# Mutating a minibinder against a Tyr recombinase domain

The target is a bacterial Tyr recombinase domain-containing protein.

Target sequence: MGSSIPIKNIQEINCIKDLYRQKNQISELIMFTLAINTGIDLISLLNLRVKDIKNKKYLCIEKNKSIPLNEEILKLIAEVIKDKKNNEYLFSNANGNKRHRTTVFYSFKNIIAELGLRNKYSVASWRKTFAYHYYHKYKDLSYLQWLFNQTNINMALKFIDEDENMNLRYRDGISL

Starting binder sequence: MTDFSEWDFDDLEDAAIEMAAGKATPEDAQRLAVEIKRRGYFGRPGLSDLDPIIERLEELAREA

In silico complex, binder last:
Amino acid sequence: MGSSIPIKNIQEINCIKDLYRQKNQISELIMFTLAINTGIDLISLLNLRVKDIKNKKYLCIEKNKSIPLNEEILKLIAEVIKDKKNNEYLFSNANGNKRHRTTVFYSFKNIIAELGLRNKYSVASWRKTFAYHYYHKYKDLSYLQWLFNQTNINMALKFIDEDENMNLRYRDGISL
Amino acid sequence: MTDFSEWDFDDLEDAAIEMAAGKATPEDAQRLAVEIKRRGYFGRPGLSDLDPIIERLEELAREA
């Protein structure tokens, strides 16, 4: 039993999305897509209510921390919420209660297994996937540390994959 | 054996689900339950579905 890794390969991400769609698992598709595009943790994701996202172009993942949502995600959310009341959970079970984390866990593991990716990824990979791709786009580890409340830089580097230690930063000296 | 103190909570959560459903050493089950509780995630509002999983880990730890 070991730490999960980020999903670095965009084609694997697309395969996961496509399989959820083929199985008509639209809520799970949106959960995955939100997590990898915003870094929202599973606790916060499952506690989201319709009012937290309705008519908003951003997702508040923590007090004073918001991530903009793209048009594709906004369209998917609009479909899910069109018949829901503001105080309902965004991702409810059949009884209207909050979705259980084990259901999300096993649903994703089933998708991963069907794609031949078993033992590589888990739900814990979701936020790491956001962090990895964000870092490689913006090279801003400090933003990620702030976003995730990580004060230890070595833990932040492990979060995006220890193989990144080959990306040495160059700094000139100073002359005061 | 396993040192969970540097694990992200996401990894702790996934490990808890797997251990509660499967076979885990009593030592690892105890260490994981202790670490999750140390971080304040037992009895936390909005996390009530995690509490039975943690209690299952503690049960497995006592079977030693």
């Amino acid at each position: 039993m070991g730490s999960s890794i980020p999903i670095k390969n965009i084609q694997e991400i697309n395969c996961i999305k496509d399989l959820y769609r083929q199985k008509n698992q639209i809520s799970e598709l949106i959960m995955f897509t939100l997590a990898i595009n915003t870094g929202i943790d599973l606790i916060s994701l499952l506690n989201l209510r319709v009012k937290d996202i309705k008519n908003k172009k951003y997702l508040c993942i923590e007090k004073n921390k918001s991530i903009p949502l793209n048009e594709e995600i906004l369209k998917l959310i609009a479909e899910v919420i069109k018949d829901k009341k503001n105080n309902e959970y965004l991702f409810s079970n059949a009884n209207g209660n909050k979705r259980h984390r084990t259901t999300v866990f096993y649903s994703f593991k089933n998708i991963i297994a069907e794609l031949g990716l078993r033992n590589k990824y888990s739900v814990a990979s979701w936020r790491k996937t956001f962090a990895y791709h964000y870092y490689h786009k913006y090279k801003d580890l400090s933003y990620l540390q702030w976003l995730f409340n990580q004060t230890n830089i070595n833990m932040a580097l492990k979060f995006i994959d220890e193989d990144e230690n080959m990306n040495l930063r160059y700094r000139d000296g100073i002359s005061l | 054996m396993t040192d969970f103190s540097e694990w992200d909570f996401d990894d702790l959560e996934d490990a808890a689900i797997e251990m509660a459903a499967g076979k885990a050493t009593p030592e690892d089950a105890q260490r994981l339950a202790v670490e999750i509780k140390r971080r304040g995630y037992f009895g936390r509002p909005g996390l009530s579905d995690l509490d039975p999983i943690i209690e299952r880990l503690e049960e497995l730890a006592r079977e030693a």

All structures and outcomes here are predictions, with no measured affinities behind them.

## D49L

Binder D49, in a loop, rests against target H100 and R101, forming a salt bridge with the arginine and a hydrogen bond to its backbone. With leucine here, the variant ranks worse and is set aside.

L49 keeps only the H100 contact, and binder G46 loses its hydrogen bonds to target N47 and K98. Leucine's side chain can neither pair with a charge nor accept a hydrogen bond, which probably matters while this loop relies on R101.

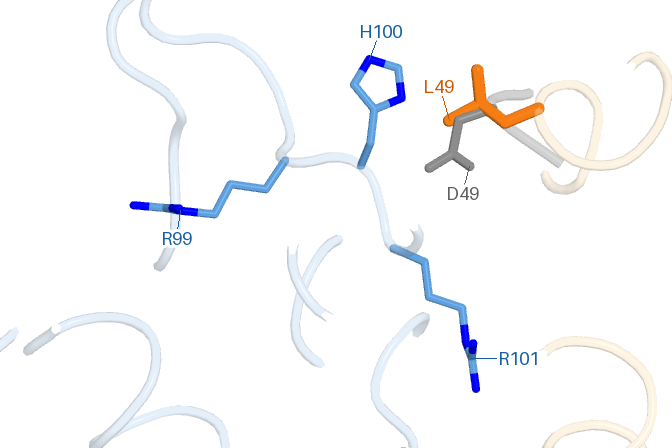
D49L beside target R99, H100 and R101, with the old side chain gray, the new one orange and target residues blue. Dashes in these pictures mark polar contacts in a single prediction; some don't hold up in repeat predictions, and the text doesn't count them.

## L47M

In helix 3, binder L47 lies against target I43. Methionine leaves the ranking essentially unchanged, so leucine stays.

M47 meets the same isoleucine, suggesting that either flexible hydrophobic side chain can cover this spot.

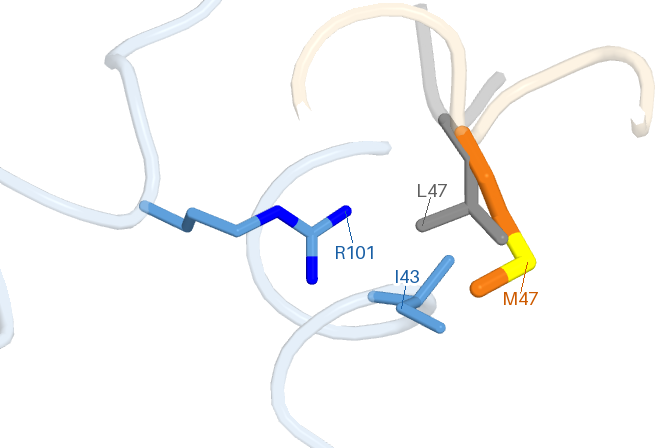
L47M with target I43 and R101.

## E6V+D11W+E13V

Binder E6, in the opening loop, grazes target M155. In helix 1, D11 hydrogen-bonds to target S4 and pairs with K128, while E13 forms a salt bridge with target R101. Replacing all three gives a variant expected to be a much weaker binder, and it is dropped.

The binder can no longer be placed on the target with confidence. Exchanging acids for hydrophobic groups on a basic surface is a plausible cause, though no single mutation can be blamed.

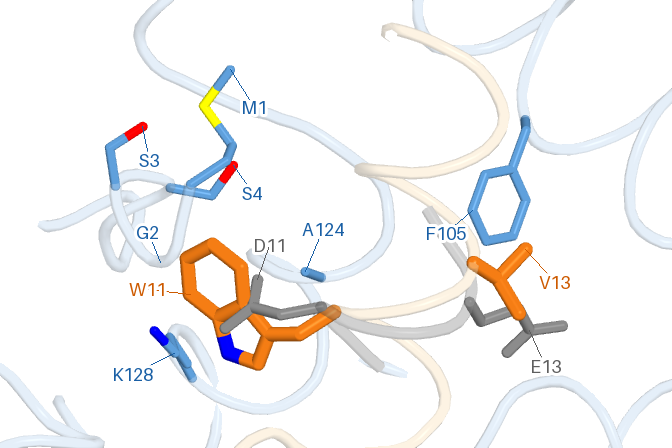
D11W and E13V with target M1, G2, S3, S4, F105, A124 and K128.

## A21G

Binder A21, in helix 1, only brushes target Y106. The glycine variant ranks level with the parent sequence and is not kept.

G21 is just as marginal a neighbor to Y106, so the alanine's methyl group seems to contribute little.

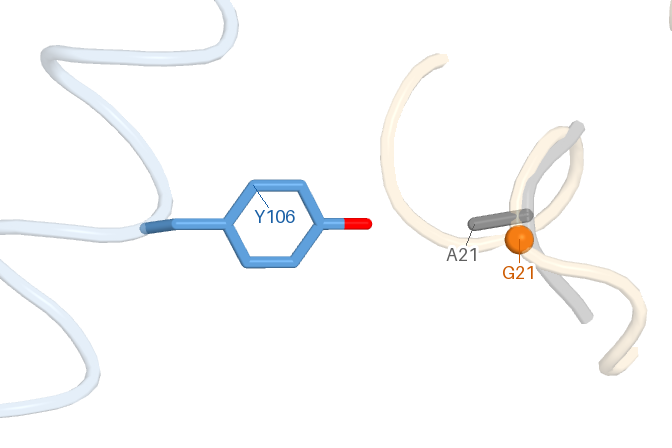
A21G next to target Y106.

## W7F

Binder W7 lies across target M1 and G2 from the opening loop. Phenylalanine is expected to make a weaker binder, and tryptophan is retained.

F7 reaches G2 but not M1, and farther away binder L50 and I53 lose touch with target R101. The smaller ring probably covers the target's N-terminus less well.

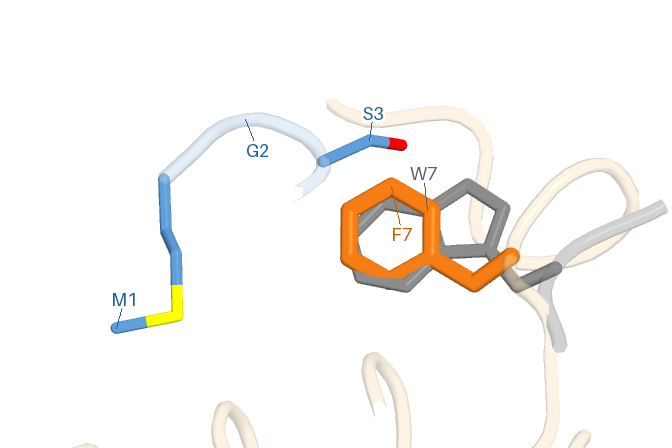
W7F with target M1, G2 and S3.

## L50P

Binder L50, in the loop before helix 4, leans on target R101. The proline variant ranks better and becomes the parent sequence.

P50 itself only skims target N47 and K98, but the binder settles into a different position. Its T2 and F4 now reach target M1, while F9 leaves target I43. Proline restricts the backbone, so the gain may come from loop shape more than from direct contact.

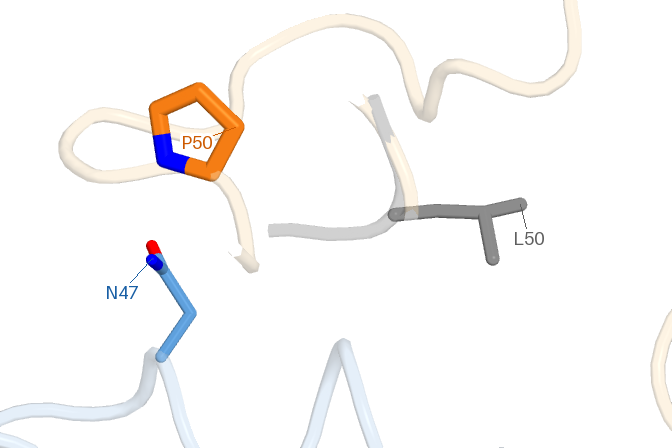
L50P near target N47, with the old binder overlaid on the new pose.

## P50E

The new binder P50 has only glancing contact with target N47 and K98. Glutamate in its place ranks far worse, so proline remains.

E50 finds no lasting partner. Binder D51 gains a salt bridge with target R101, but T2 and F4 let go of target M1. Losing those recently gained contacts supports the idea that proline helps set the binder's position.

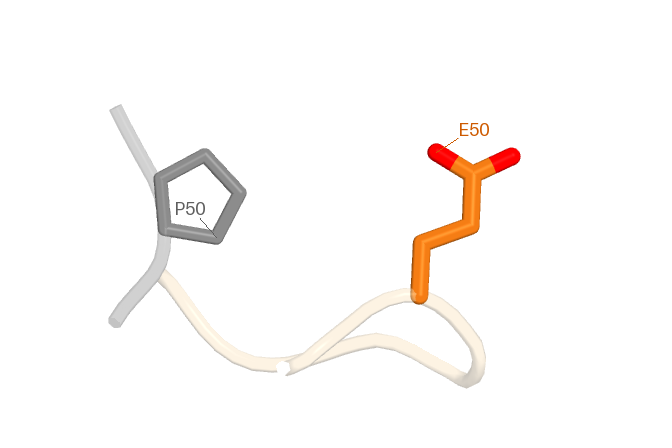
P50E with the old binder overlaid on the new pose and no target residue near enough to draw.

## E18D

Binder E18, in helix 1, lies against target F105. Shortening it to aspartate yields what is expected to be a far weaker binder, and the mutation is rejected.

D18 hardly reaches target F105 and Y106, and binder T2 separates from target M1. The charge is unchanged, so the likely causes are shorter reach and aspartate's poorer fit in a helix.

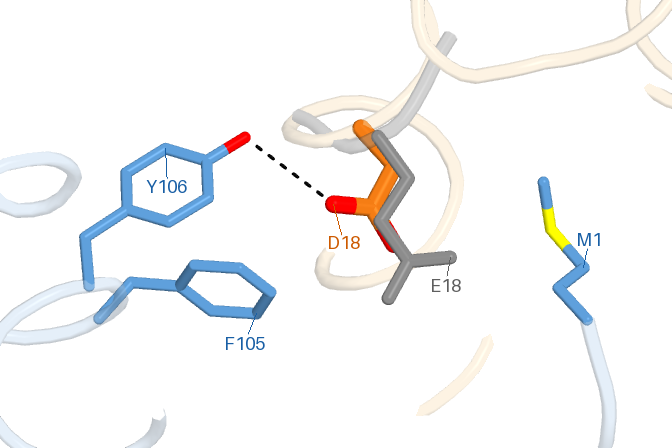
E18D with target M1, F105 and Y106.

## D11N+K23Y+D49A

Binder D11 touches target S3, hydrogen-bonds to S4 and pairs with K128. In the binder's loops, K23 grazes target M1, and D49 now hydrogen-bonds to target N47 and Y89 and rests on K98. This combination ranks much worse and is discarded.

The binder moves, with N11 touching target G2 and holding K128 by a hydrogen bond instead of a salt bridge. Neither Y23 nor A49 engages the target consistently. Losing the charge at 11 may matter, but its effect is not isolated.

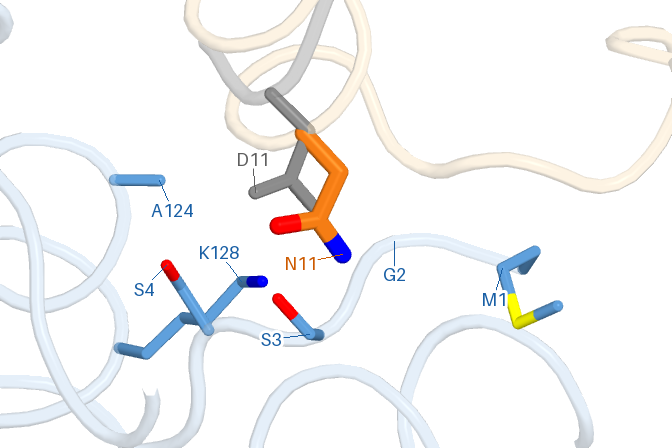
D11N with target M1, G2, S3, S4, A124 and K128.

## D49L with P50 in place

This mutation returns in a parent sequence where binder D49 contacts target N47, Y89 and K98. Here the variant is expected to be a stronger binder, and it is carried forward.

L49 makes only light contact with target R101. Elsewhere, binder D14 gains a hydrogen bond to the backbone of target V123, A24 reaches target M1 and S48 meets target I43, while R44 loses target D41 and I43. With proline next door, D49 had already given up its R101 salt bridge, so replacing it plausibly costs less and lets the binder settle differently. A mutation's effect can reverse when its neighbor changes.

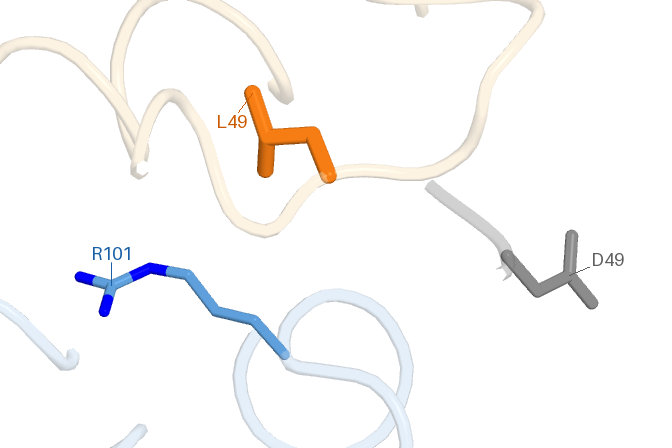
D49L near target R101, with the old binder overlaid on the new pose.

## R39Q+L47E+P52A

Binder R39, L47 and P52, in helices 2, 3 and 4, have no persistent target partners in this parent sequence. Mutated together, they rank far worse, and none is adopted.

Q39 and A52 remain off the interface, while E47 brushes target I43, N47 and K98. Binder T2 and A24 lose target M1, hinting at an indirect disturbance that cannot be assigned to one mutation.

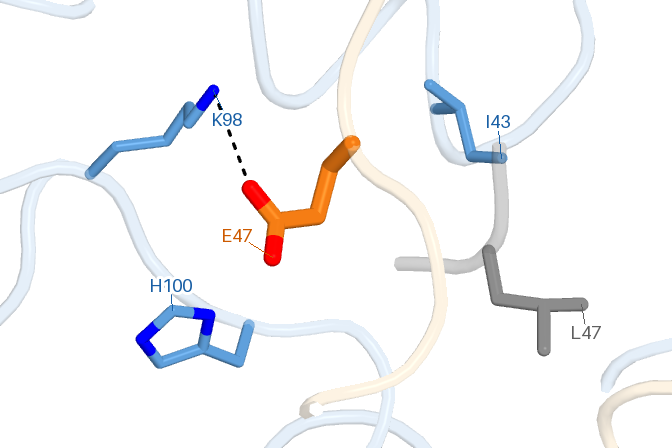
L47E with target I43, K98 and H100, the old binder overlaid on the new pose.

## A20Y+A24L+L47E

Binder A24 touches target M1 from a loop, whereas A20 in helix 1 and L47 lack regular contact with the target. The ranking hardly moves, and the parent sequence stands.

L24 keeps the M1 contact, Y20 finds no partner, and E47 skims target I43 and K98. A level result could mean three harmless mutations or effects that cancel.

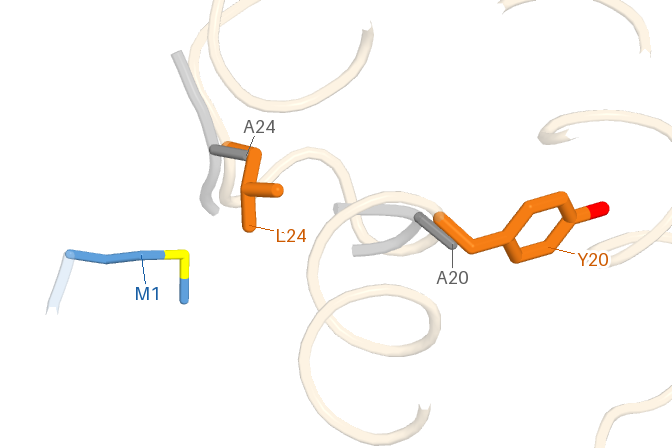
A24L and A20Y with target M1.

## E35Y

Binder E35 sits in helix 2, clear of the interface. The tyrosine variant is expected to be a weaker binder and is left behind.

Y35 does not engage the target either, yet binder T2 and A24 lose target M1. Local contacts do not explain this result.

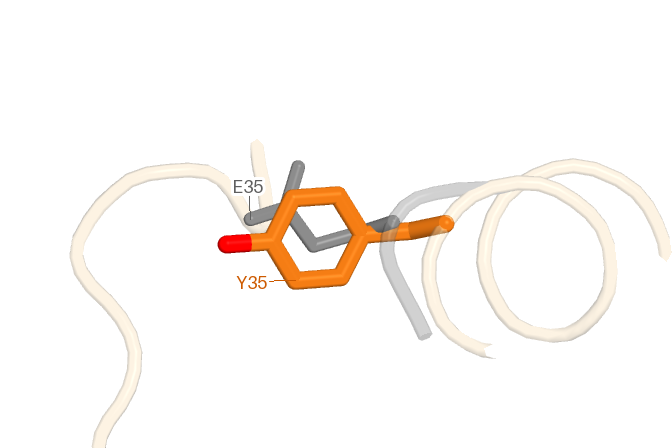
E35Y, with no target residue close enough to show.

## L47E

Binder L47, still without a stable target partner, is now mutated alone. The variant ranks much worse, so leucine is kept.

E47 gains a hydrogen bond to target N47 and a salt bridge with K98, while binder T2 loses target M1 and E6 loses target K158. The new bonds may draw the binder away from contacts elsewhere. Since L47E was tolerated alongside A20Y and A24L, its cost appears to depend on context.

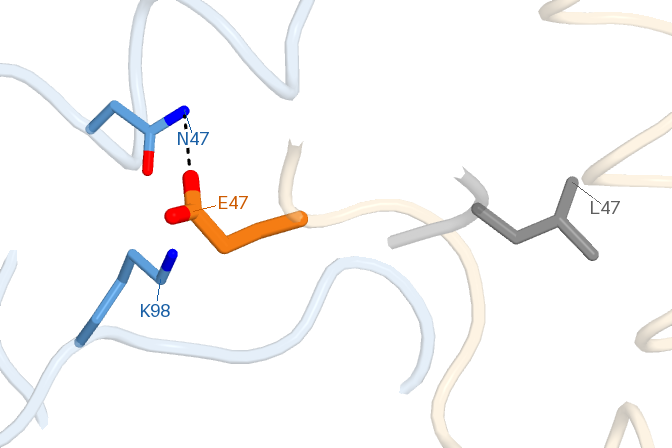
L47E with target N47 and K98, the old binder overlaid on the new pose.

## A24L

Binder A24 rests against target M1. Leucine alone makes no appreciable difference to the ranking and is not taken up.

L24 also touches M1, but binder D28 no longer does, and D8 switches its salt bridge from target R127 to K128. The larger side chain seems to exchange contacts without a net gain.

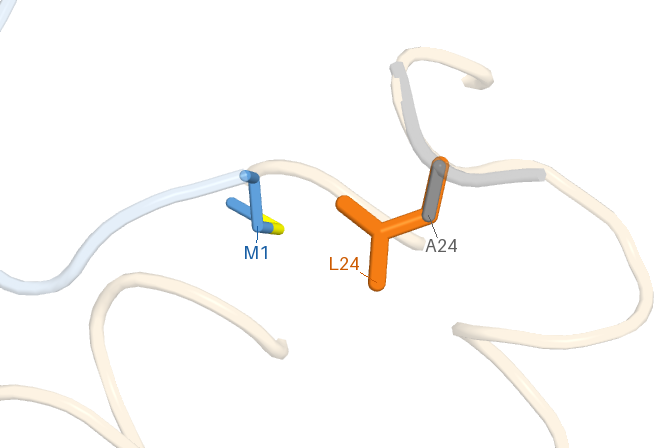
A24L beside target M1.

## E6R

Binder E6 now forms a salt bridge with target K158. With the charge reversed, the variant is expected to bind about as well, and the parent sequence is unchanged.

R6 hydrogen-bonds to K158 through backbone instead. This loop salt bridge therefore looks dispensable.

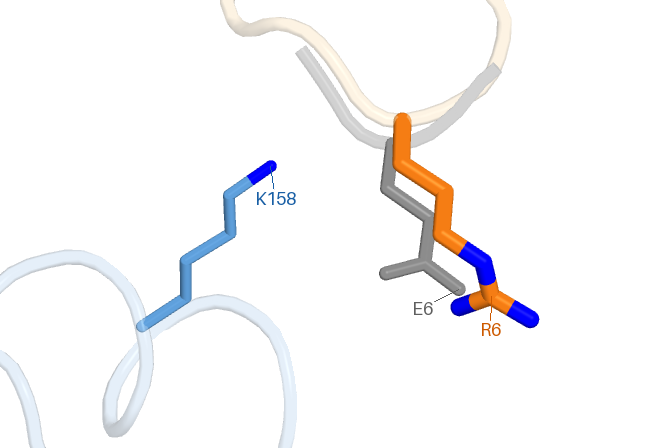
E6R with target K158.

## E18L

Binder E18 again starts against target F105. Leucine ranks on a par with it, and glutamate stays.

L18 touches both target F105 and M1. Taken with E18D, this suggests that the position needs enough carbon chain to cover the aromatic ring, and does not need a negative charge.

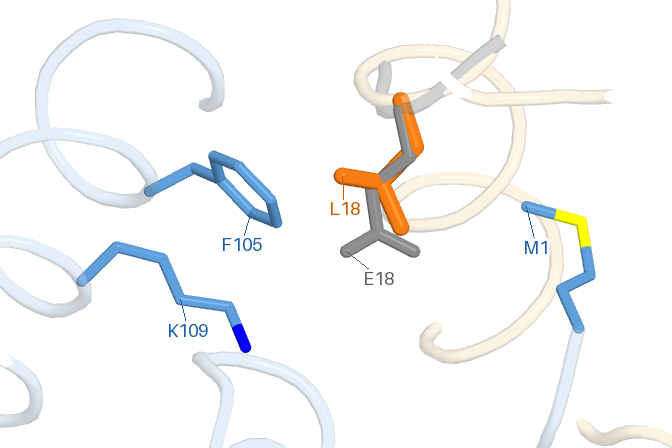
E18L with target M1, F105 and K109.

## A24L+P45L+G46R

Binder A24 contacts target M1, while P45 and G46 in helix 3 have no sustained hold on the target. Together the mutations rank better, giving a new parent sequence.

L24 stays on M1, and neither L45 nor R46 acquires a steady partner. Binder E18 gains target M1, D8 moves from target R127 to K128, and D10 loses its salt bridge with target R101. A24L alone was neutral, so the gain presumably needs one or both helix 3 mutations. Leucine and arginine generally suit helices and might steady this segment, but the contacts offer no clear explanation.

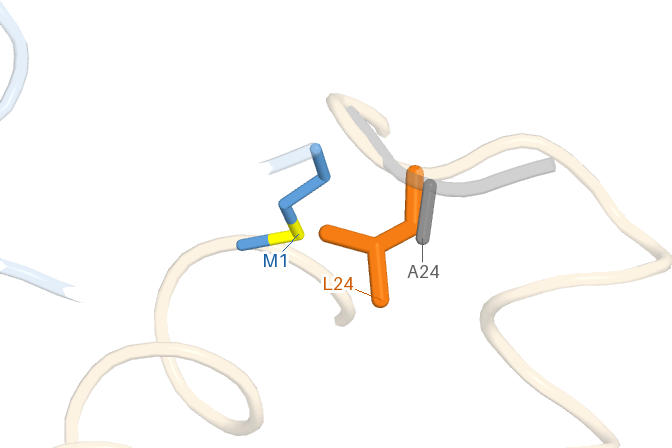
A24L against target M1.

## E13W+I17V+E18R

In helix 1, binder E13 pairs with target R101, I17 nestles among target R101, T102, F105 and Y106, and E18 touches target M1 and F105. The triple variant is expected to be a much weaker binder and is not retained.

W13 spreads over R101, T102 and F105 without a salt bridge, and V17 reaches only the aromatic residues. R18 leaves F105 and sits near the like charge of target K109. Binder D14 also loses its hydrogen bonds to the backbone of target V123 and A124. Any of these changes could contribute.

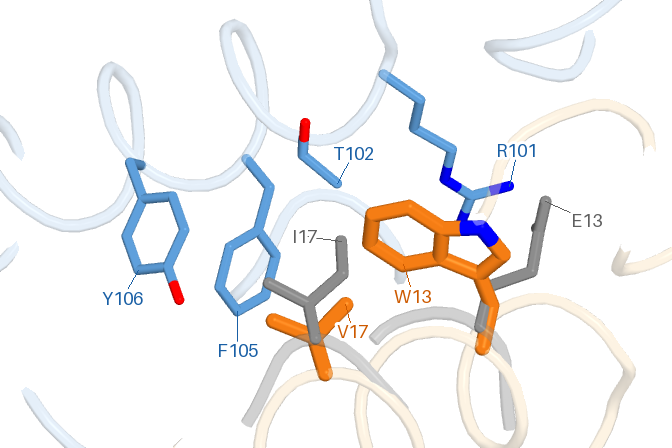
I17V and E13W with target R101, T102, F105 and Y106.

## The best design

The best design carries A24L+P45L+G46R+D49L+L50P. It ranks far better than the starting binder, and its interface is predicted with confidence.

Final binder sequence: MTDFSEWDFDDLEDAAIEMAAGKLTPEDAQRLAVEIKRRGYFGRLRLSLPDPIIERLEELAREA

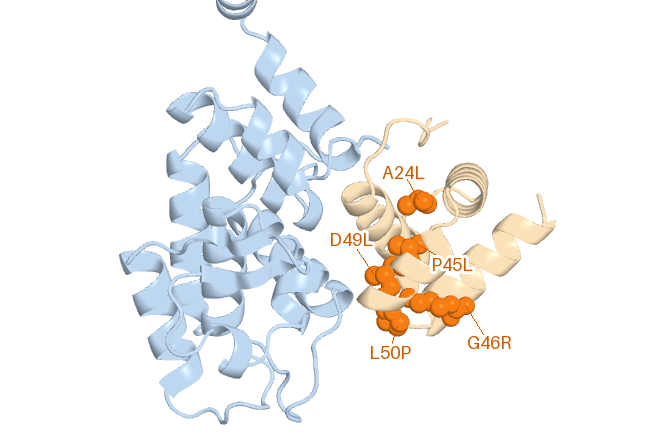
The final complex, with the target pale blue, the binder pale orange and side chains that differ from the start as orange spheres.

## What this target wants from a binder

The predictions favor an acidic helix 1 facing the target's basic residues. Binder D10 pairs with target R127, D11 and nearby D8 with K128, and E13 and D14 with R101. D14 also hydrogen-bonds to target S122 and the backbone of V123 and A124. None of these acids was mutated alone, so their individual importance is inferred.

Beside them, the models favor nonpolar coverage: binder I17 among target R101, T102, F105 and Y106, and glutamate or leucine at binder position 18 to reach F105. The target's N-terminus is covered by binder T2, L24 and W7, where the larger aromatic ring is preferred.

In the loop before helix 4, the favored pair is binder P50 with L49, the leucine helping only once proline is present. They finish against target H100, R101 and T102, with binder S48 hydrogen-bonding backbone to backbone with R101.

The predictions argue against stripping acids from binder positions 11 and 13, shortening position 18, or placing glutamate at 50 or, on its own, at 47. A new salt bridge is no guarantee of a better ranking, and positions off the interface can still move it in either direction.